# Reshaping an antibody against a Vibrio DUF3283 protein

An arginine stands at the start of a helix in this target, directly after an unbroken run of acidic residues. It belongs to a small DUF3283 family protein from Vibrio, and the binder was an antibody Fv.

Target: MSINLSTLPANEKNKIELDKQASFLVWKLREAKAGPDEIDQQADKIRDEDERASFLESVAKYKRVMGVA

Starting binder: VH: EVKLEESGGGLVQAGGSMKLSCVASGFPFSKSYMNWVRQSPEKGLEWVAEIRSKIANYATHYAESVKGRFSISRDDSRSTVYLQMNNLRAEDTGIYYCTRLSNSSGEKETYWGQGTSVTVSS VL: DIVLTQSPASLAVSPGQRATISCRPSESVSENGRNFLNWFQQKPGQPPKLLIYAASNLASGVPARFTGSGSGTDFSLNIHPMEEDDIAMYFCQQRFDKPFTFGGGTKLEIK

Backbone model:
């Protein structure tokens, strides 16, 4: 039985893209170019539960890194 | 080793209230989204409510048929999820399952309790 | 709400043969190559048990004789070879949009 490579690489690519999106969103929050409601709004667009959790973990990470409350 | 135990069901008059509890063990409860799903002969399996994890701000969502009447909540320190049911109707009758539904990534399992029976008499 | 139409409602299959169950959502439950469609098995007196997630992936501990396929508005669950342990109700579920909905079920029996 072959490994489902198409599923695994796509899932990891999505989490990488979501990490970038989280970084950009937190940067916007720090620069007062977005409000906190945009975190929930962006998370709700992510239908996959694991990817959504990964995105929210990335948001929390970048808040610590960039000094955003 | 995963265990979900519902309790609090029984017989209740229409218009009455009831609170269900579900105690969880054997998985990372505080990081999991938790759901209530009910089952009846008339409507089959019906999703009722979701409560998300702390990192998702404990966000809640409800089926339209229960919105405004039911309230889902959780206590992570007790690994417990609750369903407060108010203004109960005959159509709320069914078996109520506490669930951790599968996500779409990887080899994860869903977890379901054995269910607690709710009968609403008119 | 997304309605999931299962067919047939009841199916009897001889041991060793193939059982095929259809699930047709009223609108697409697919996005960006992903299918938000699960299959559950429920035996009498038990809660549902996940068989297939994301249309085609086996859940942990599920035998390879279960196969899920399809996309969009047309999905199927295939069981081959049919075994006595497979007698149950089978439900599809979508998690594409809230409210998350289930199919009406298919009763699978030994012929």
């Amino acid at each position: 039985m072959s490994i489902n490579l198409s599923t695994l690489p796509a899932n990891e690519k999505n989490k990488i893209e979501l990490d970038k999106q989280a970084s950009f969103l937190v940067w916007k929050l720090r620069e007062a170019k977005a409000g906190p409601d945009e975190i929930d709004q962006q998370a709700d667009k992510i239908r996959d539960e694991d990817e959504r959790a990964s995105f929210l973990e990335s948001v929390a990470k970048y808040k610590r890194v960039m000094g955003v409350a | 080793e995963v265990k979900l135990e519902e309790s609090g069901g029984g017989l209740v008059q229409a218009g009455g209230s009831m609170k269900l509890s579900c105690v969880a063990s054997g998985f990372p409860f505080s990081k999991s989204y938790m759901n209530w799903v009910r089952q009846s002969p008339e409507k089959g399996l019906e999703w009722v409510a979701e409560i998300r994890s702390k990192i998702a701000n404990y966000a809640t969502h409800y089926a339209e048929s229960v919105k405004g009447r039911f309230s889902i909540s959780r206590d992570d320190s007790r690994s417990t999820v609750y369903l407060q049911m108010n203004n109960l109707r005959a159509e709320d009758t069914g078996i109520y399952y506490c669930t951790r539904l599968s996500n779409s990534s990887g080899e994860k399992e869903t977890y379901w309790g054995q269910g607690t029976s709710v009968t609403v008499s008119s | 709400d997304i309605v999931l139409t299962q067919s047939p409602a009841s199916l009897a299959v001889s041991p060793g043969q193939r059982a095929t169950i259809s699930c047709r959502p009223s609108e697409s439950v697919s996005e960006n190559g992903r299918n938000f469609l699960n299959w559950f098995q429920q035996k009498p007196g038990q809660p549902p048990k996940l068989l297939i997630y994301a249309a085609s992936n086996l859940a942990s501990g599920v035998p390879a004789r279960f196969t899920g396929s399809g996309s969009g508005t047309d999905f199927s669950l295939n069981i081959h070879p049919m075994e006595e342990d497979d007698i149950a109700m089978y439900f599809c579920q979508q998690r594409f949009d809230k409210p998350f909905t289930f199919g009406g079920g298919t009763k699978l029996e030994i012929k």

All structures and binding effects described here came from computation, and none was measured. HC and LC mark the binder's heavy and light chains, and numbering is sequential along each chain. Each mutant was built on, and compared with, the best design so far, called the parent.

## Around the target's arginine and acidic loop

The combination of HC Y33F, S102R and N103S with LC F100R was worth a look, because it greatly improved predicted binding. The starting design had no reliable pose, whereas this mutant settled with HC Phe33, in CDR-H1, against target Arg52 and Leu56. In CDR-H3, HC Ser103 grazed target Ala53 and HC Arg102 made no lasting contact. LC Arg100, in CDR-L3, sat near the like charge of target Arg52. Added positive charge may have suited the acidic surface, but no single swap could be credited. This mutant became the parent.

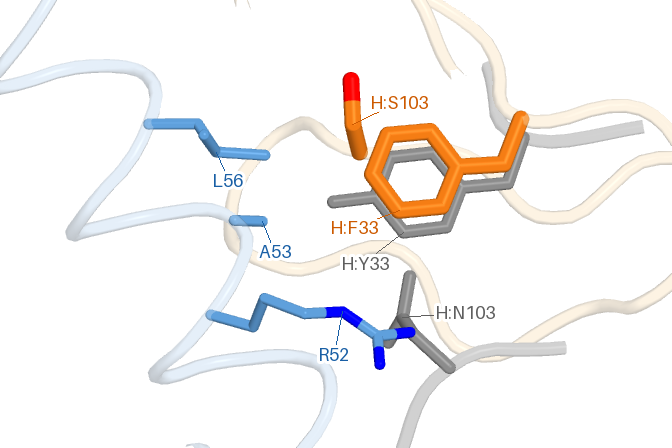
HC Y33F and N103S near target Arg52, Ala53 and Leu56, with the old binder laid onto the new pose, old side chains in gray, new ones in orange and target residues in blue. The close-ups each come from a single predicted structure, whose polar contacts are dashed; the description keeps to bonds found in a majority of the models.

LC F96Y, within CDR-L3, had an essentially neutral influence on predicted binding. Either ring rested against target Arg47, and the backbone hydrogen bond to that residue persisted. The added hydroxyl apparently contributed little, and the parent was kept.

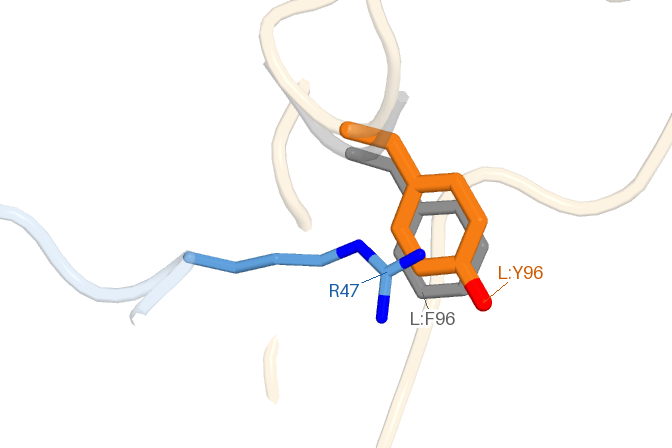
LC F96Y beside target Arg47.

## The heavy-chain loops and their neighbors

Following HC N57L, S103N, S104W and K108L, the target was predicted to be bound far worse than by the parent. No reliable pose emerged. In the parent, HC Asn57 had lain against target Pro36 and hydrogen-bonded to target Asp37, the two serines had only brushed the target, and HC Lys108 had no stable contact. Leucine cannot make that side-chain hydrogen bond, and tryptophan may have crowded the interface, but the causes could not be separated. The swaps were discarded.

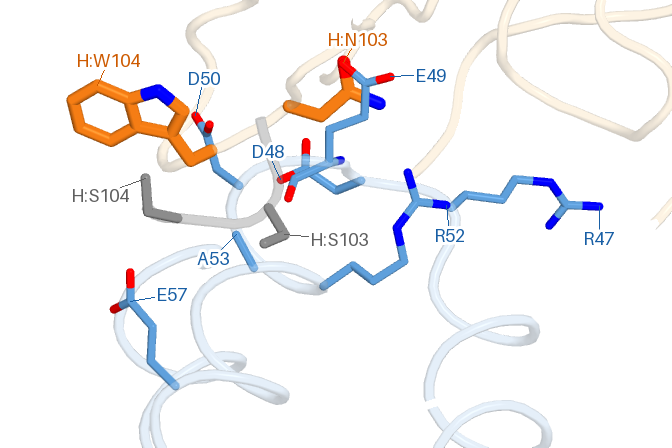
HC S104W and S103N, laid onto the parent's pose, near target Arg47 to Asp50, Arg52, Ala53 and Glu57.

When edited by HC S53V, the binder was expected to bind more strongly. Neither serine nor valine at this CDR-H2 position held a steady contact with the target, although HC Ser104 gained a hydrogen bond to target Asp50. The effect was probably indirect, perhaps because branched valine steadied the loop. This mutant became the parent.

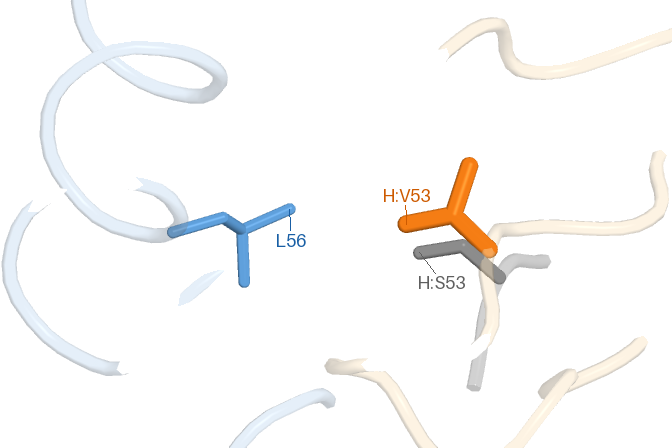
HC S53V with target Leu56.

HC F33Y, R102S and S103N together with LC F36W appeared detrimental to modelled binding. In the current parent, HC Arg102 formed a salt bridge with target Asp50, and the backbone of HC Ser103 hydrogen-bonded to target Glu49. Their replacements only skimmed Glu49, and the bond from HC Ser104 to target Asp50 vanished. HC Tyr33 added a hydrogen bond to target Arg52, while LC Trp36 covered target Arg47 and Asp48 as phenylalanine had. The loosened hold on the acidic residues plausibly outweighed the gains, and the parent stayed.

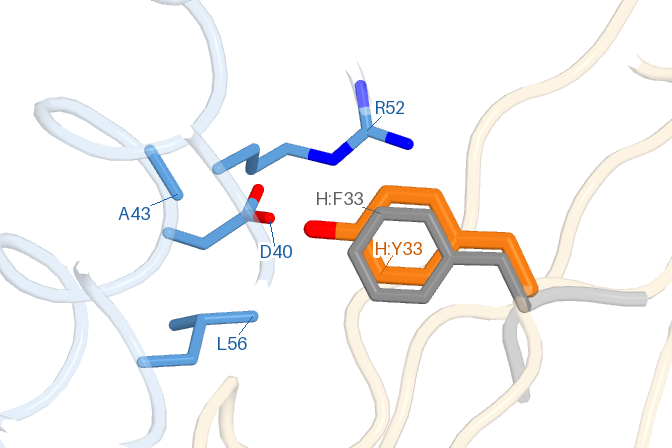
HC F33Y among target Asp40, Ala43, Arg52 and Leu56.

Once HC R102Y, S104N and S105H and LC F36N were made, the predicted interaction was severely undermined. The mutant could not be placed with confidence and was dropped. All three heavy-chain positions had engaged target Asp50, through the arginine's salt bridge and the serines' hydrogen bonds. LC Phe36, in CDR-L1, had covered target Arg47 and Asp48. Disturbing both patches at once may have been too much.

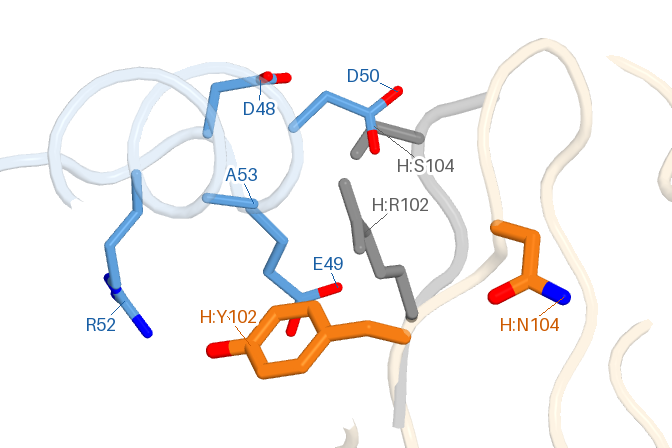
HC R102Y and S104N, laid onto the parent's pose, near target Asp48, Glu49, Asp50, Arg52 and Ala53.

The set HC F33Y, I55A, R102S and S104E merited attention, because it sharply impaired predicted binding. It gave no dependable pose and was not kept. HC Ile55, in CDR-H2, had nestled against target Leu56, Val59, Ala60 and Lys63, a largely hydrophobic helix face that alanine is probably too small to cover. The mutant also removed the arginine paired with target Asp50 and put a potentially repulsive glutamate nearby.

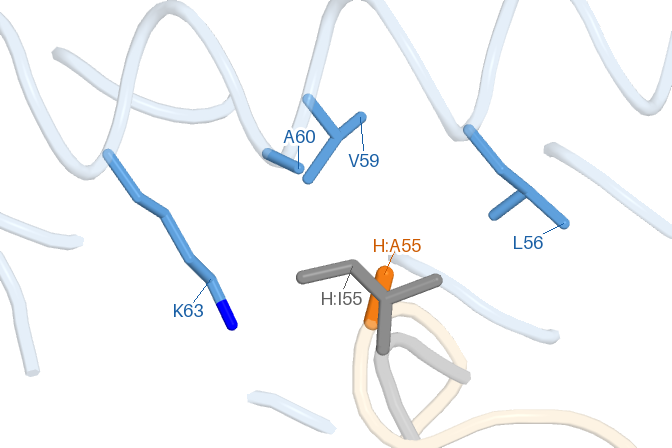
HC I55A facing target Leu56, Val59, Ala60 and Lys63.

HC F33Y, R102S, S103N and S104K, within the heavy-chain binding loops, disfavored binding in the model. HC Tyr33 preserved the packing on target Arg52 and Leu56, but CDR-H3 lost its salt bridge and hydrogen bonds to target Asp50. HC Lys104 lay against target Ala53 instead of pairing with the aspartate, suggesting that a positive charge needed the right placement to help. The parent was retained.

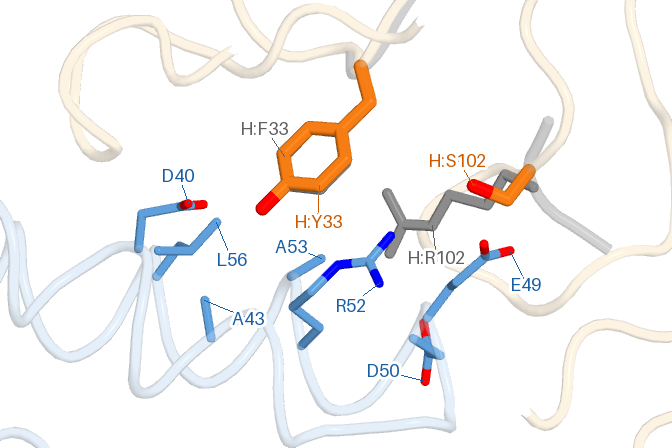
HC F33Y and R102S near target Asp40, Ala43, Glu49, Asp50, Arg52, Ala53 and Leu56.

## CDR-H2 and the target helices

After HC A56G, the target was expected to be bound much more weakly than by the parent. Alanine had lightly touched target Ile39, Asp40 and Leu56, and glycine no longer reached Leu56. Farther away, HC Arg102 and Ser104 lost bonds to target Asp50. Glycine widens the range of backbone shapes available, so a looser loop may explain why one methyl group mattered so much. Alanine stayed.

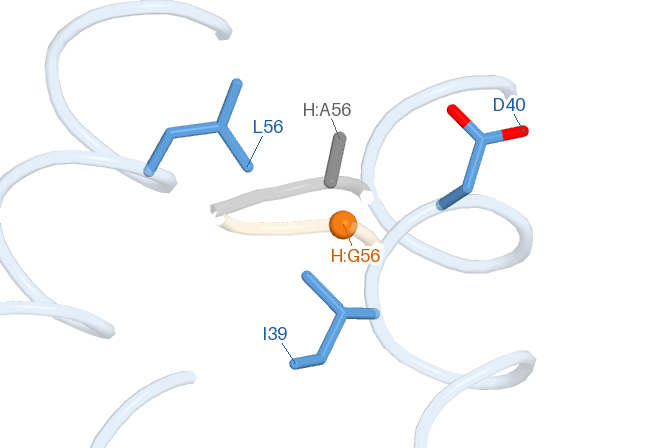
HC A56G beside target Ile39, Asp40 and Leu56.

With HC R52Q, the binder was predicted to bind far less strongly. HC Arg52 had packed against target Asp40 and Asp44 and formed salt bridges with both, despite lying close to the target's own Arg52. Glutamine merely grazed that arginine. The pose shifted, pulling HC Phe33 off target Leu56 and HC Ile55 off target Val59 and Lys63. Glutamine seemingly supplied neither ion pairs nor enough packing to hold the position, and it was rejected.

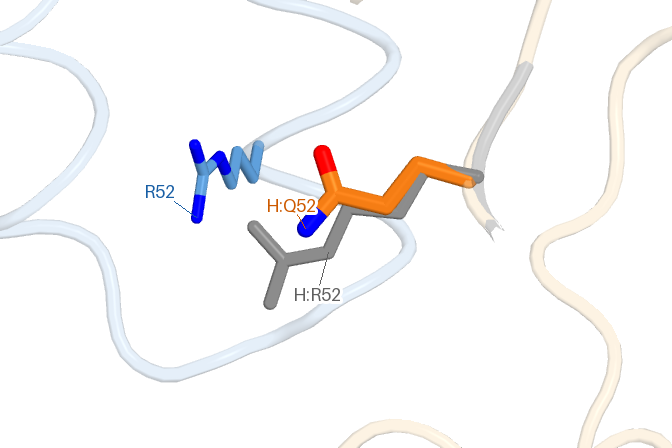
HC R52Q near target Arg52, with the old binder laid onto the new pose.

## The hydrophobic patch and the light-chain contacts

HC I55T and S103A with LC F96E and K98R appeared highly detrimental to computed binding. No credible pose remained, so the parent stood. Threonine brought a hydroxyl to the hydrophobic helix face, and glutamate replaced the ring that had rested on target Arg47. The other swaps altered HC Ser103, whose backbone had bonded to target Glu49, and LC Lys98, the salt-bridge partner of target Asp44. Any of them could have contributed.

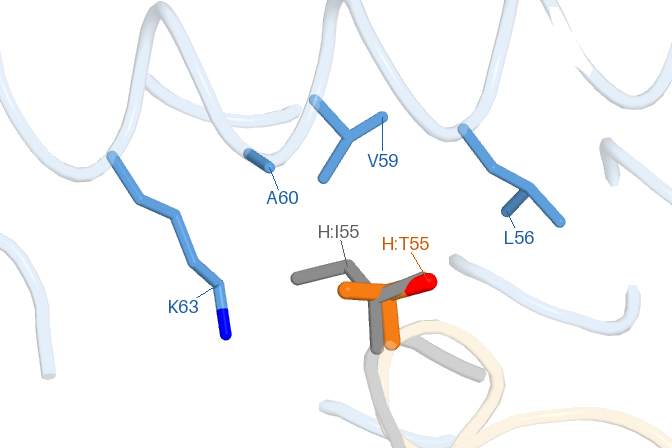
HC I55T, laid onto the parent's pose, facing target Leu56, Val59, Ala60 and Lys63.

Once LC F96L was made, the modelled interaction was drastically weakened. The mutant lacked a trustworthy pose and was set aside. Phenylalanine and tyrosine had both packed on target Arg47 with similar results, so hydrophobicity alone was apparently insufficient. A flat aromatic face, which can stack against arginine, was the likely requirement.

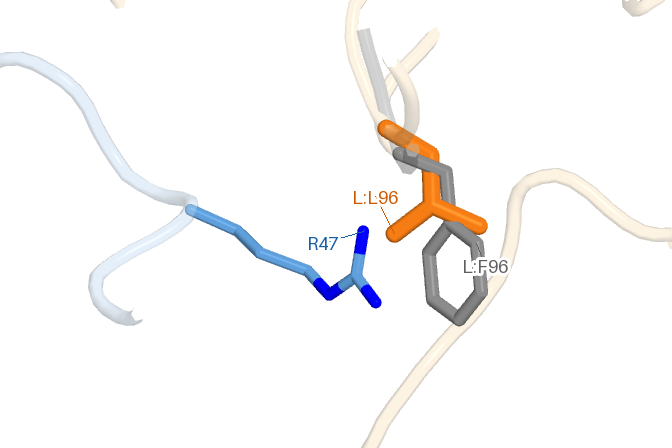
LC F96L beside target Arg47.

LC R34S deserved a look, because it impaired predicted binding. LC Arg34, in CDR-L1, had formed a salt bridge with target Glu51, whereas the short, neutral serine kept no stable contact. The missing ion pair probably explained the decline, and arginine was retained.

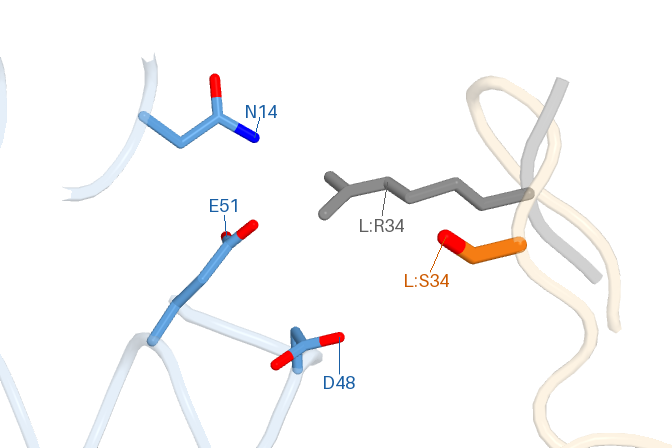
LC R34S near target Asn14, Asp48 and Glu51.

LC R34L, at the same position, strongly disfavored binding in the model. It too removed the charge that paired with target Glu51, and this time no reliable pose was found. A hydrophobic group may have suited the acidic surroundings even less than serine, though the contacts did not establish that. The parent was unchanged.

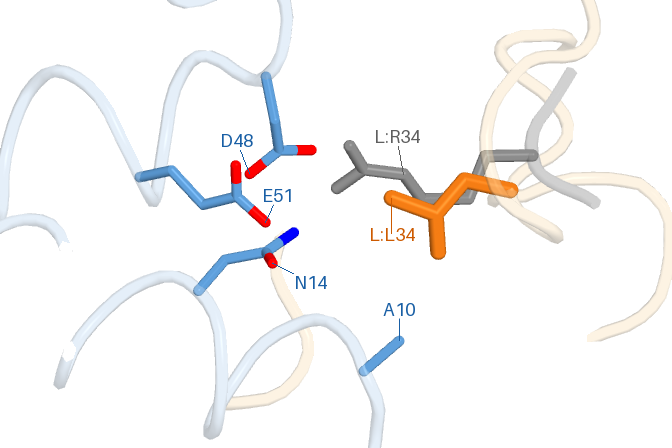
LC R34L near target Ala10, Asn14, Asp48 and Glu51.

## Where CDR-H2 met the target's arginine

Following HC R52F, the target was predicted to be bound better than by the parent. The salt bridges to target Asp40 and Asp44 disappeared, but so did the like-charge approach to target Arg52. The ring packed against target Ala43, Asp44 and Arg52. HC Phe33 gained contact with target Ala53, and HC Ala56 settled onto target Asp40 and Leu56, although HC His61 lost a hydrogen bond to target Asp40 and LC Phe36 left target Asp48. Since glutamine had also removed the charge and fared far worse, aromatic packing probably made the difference. This swap was kept.

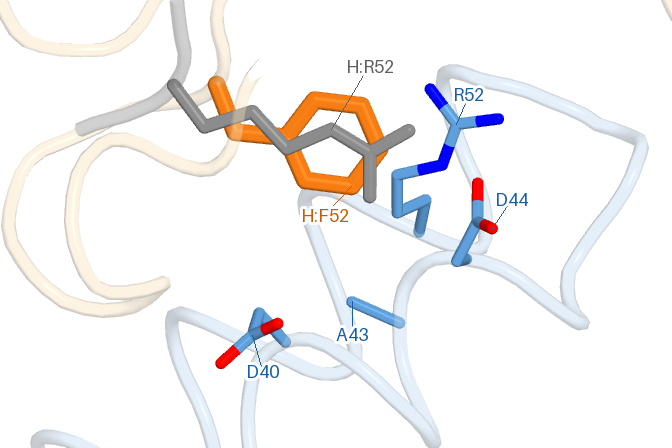
HC R52F among target Asp40, Ala43, Asp44 and Arg52.

## What the target favored

The best design overall carried HC Y33F, R52F, S53V, S102R and N103S with LC F100R. It had a confidently modelled interface and was predicted to bind far better than the starting design.

Final binder: VH: EVKLEESGGGLVQAGGSMKLSCVASGFPFSKSFMNWVRQSPEKGLEWVAEIFVKIANYATHYAESVKGRFSISRDDSRSTVYLQMNNLRAEDTGIYYCTRLRSSSGEKETYWGQGTSVTVSS VL: DIVLTQSPASLAVSPGQRATISCRPSESVSENGRNFLNWFQQKPGQPPKLLIYAASNLASGVPARFTGSGSGTDFSLNIHPMEEDDIAMYFCQQRFDKPRTFGGGTKLEIK

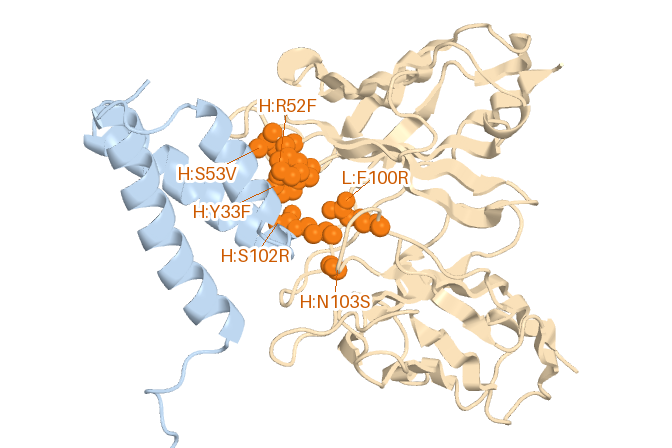
The whole final complex, with the target in pale blue, the binder in pale orange and side chains that differ from the start as orange spheres.

The predictions favored aromatic rings against the target's arginines, with a carboxylate beside each. HC Phe33, Phe52 and Glu50 met target Arg52, while LC Phe36, Phe96 and Glu31 met target Arg47. Tyrosine served about equally well at LC position 96.

They also favored long, positive side chains at the acidic residues: HC Arg102 for target Asp50, LC Arg34 for target Asp48 and Glu51, LC Arg95 for target Glu49, and LC Lys98 for target Asp44. In CDR-H2, HC Ile55 and Ala56 packed around target Leu56, HC Asn57 hydrogen-bonded to the target's Pro36 backbone and Asp40, and HC Val53 seemed to help indirectly.

The swaps to avoid, on these predictions, were glycine at HC 56, glutamine at HC 52, leucine at LC 96, and serine or leucine at LC 34. Shrinking HC Ile55 or disturbing the CDR-H3 contacts with target Asp50 also looked unfavorable, though those changes were only tried in combinations.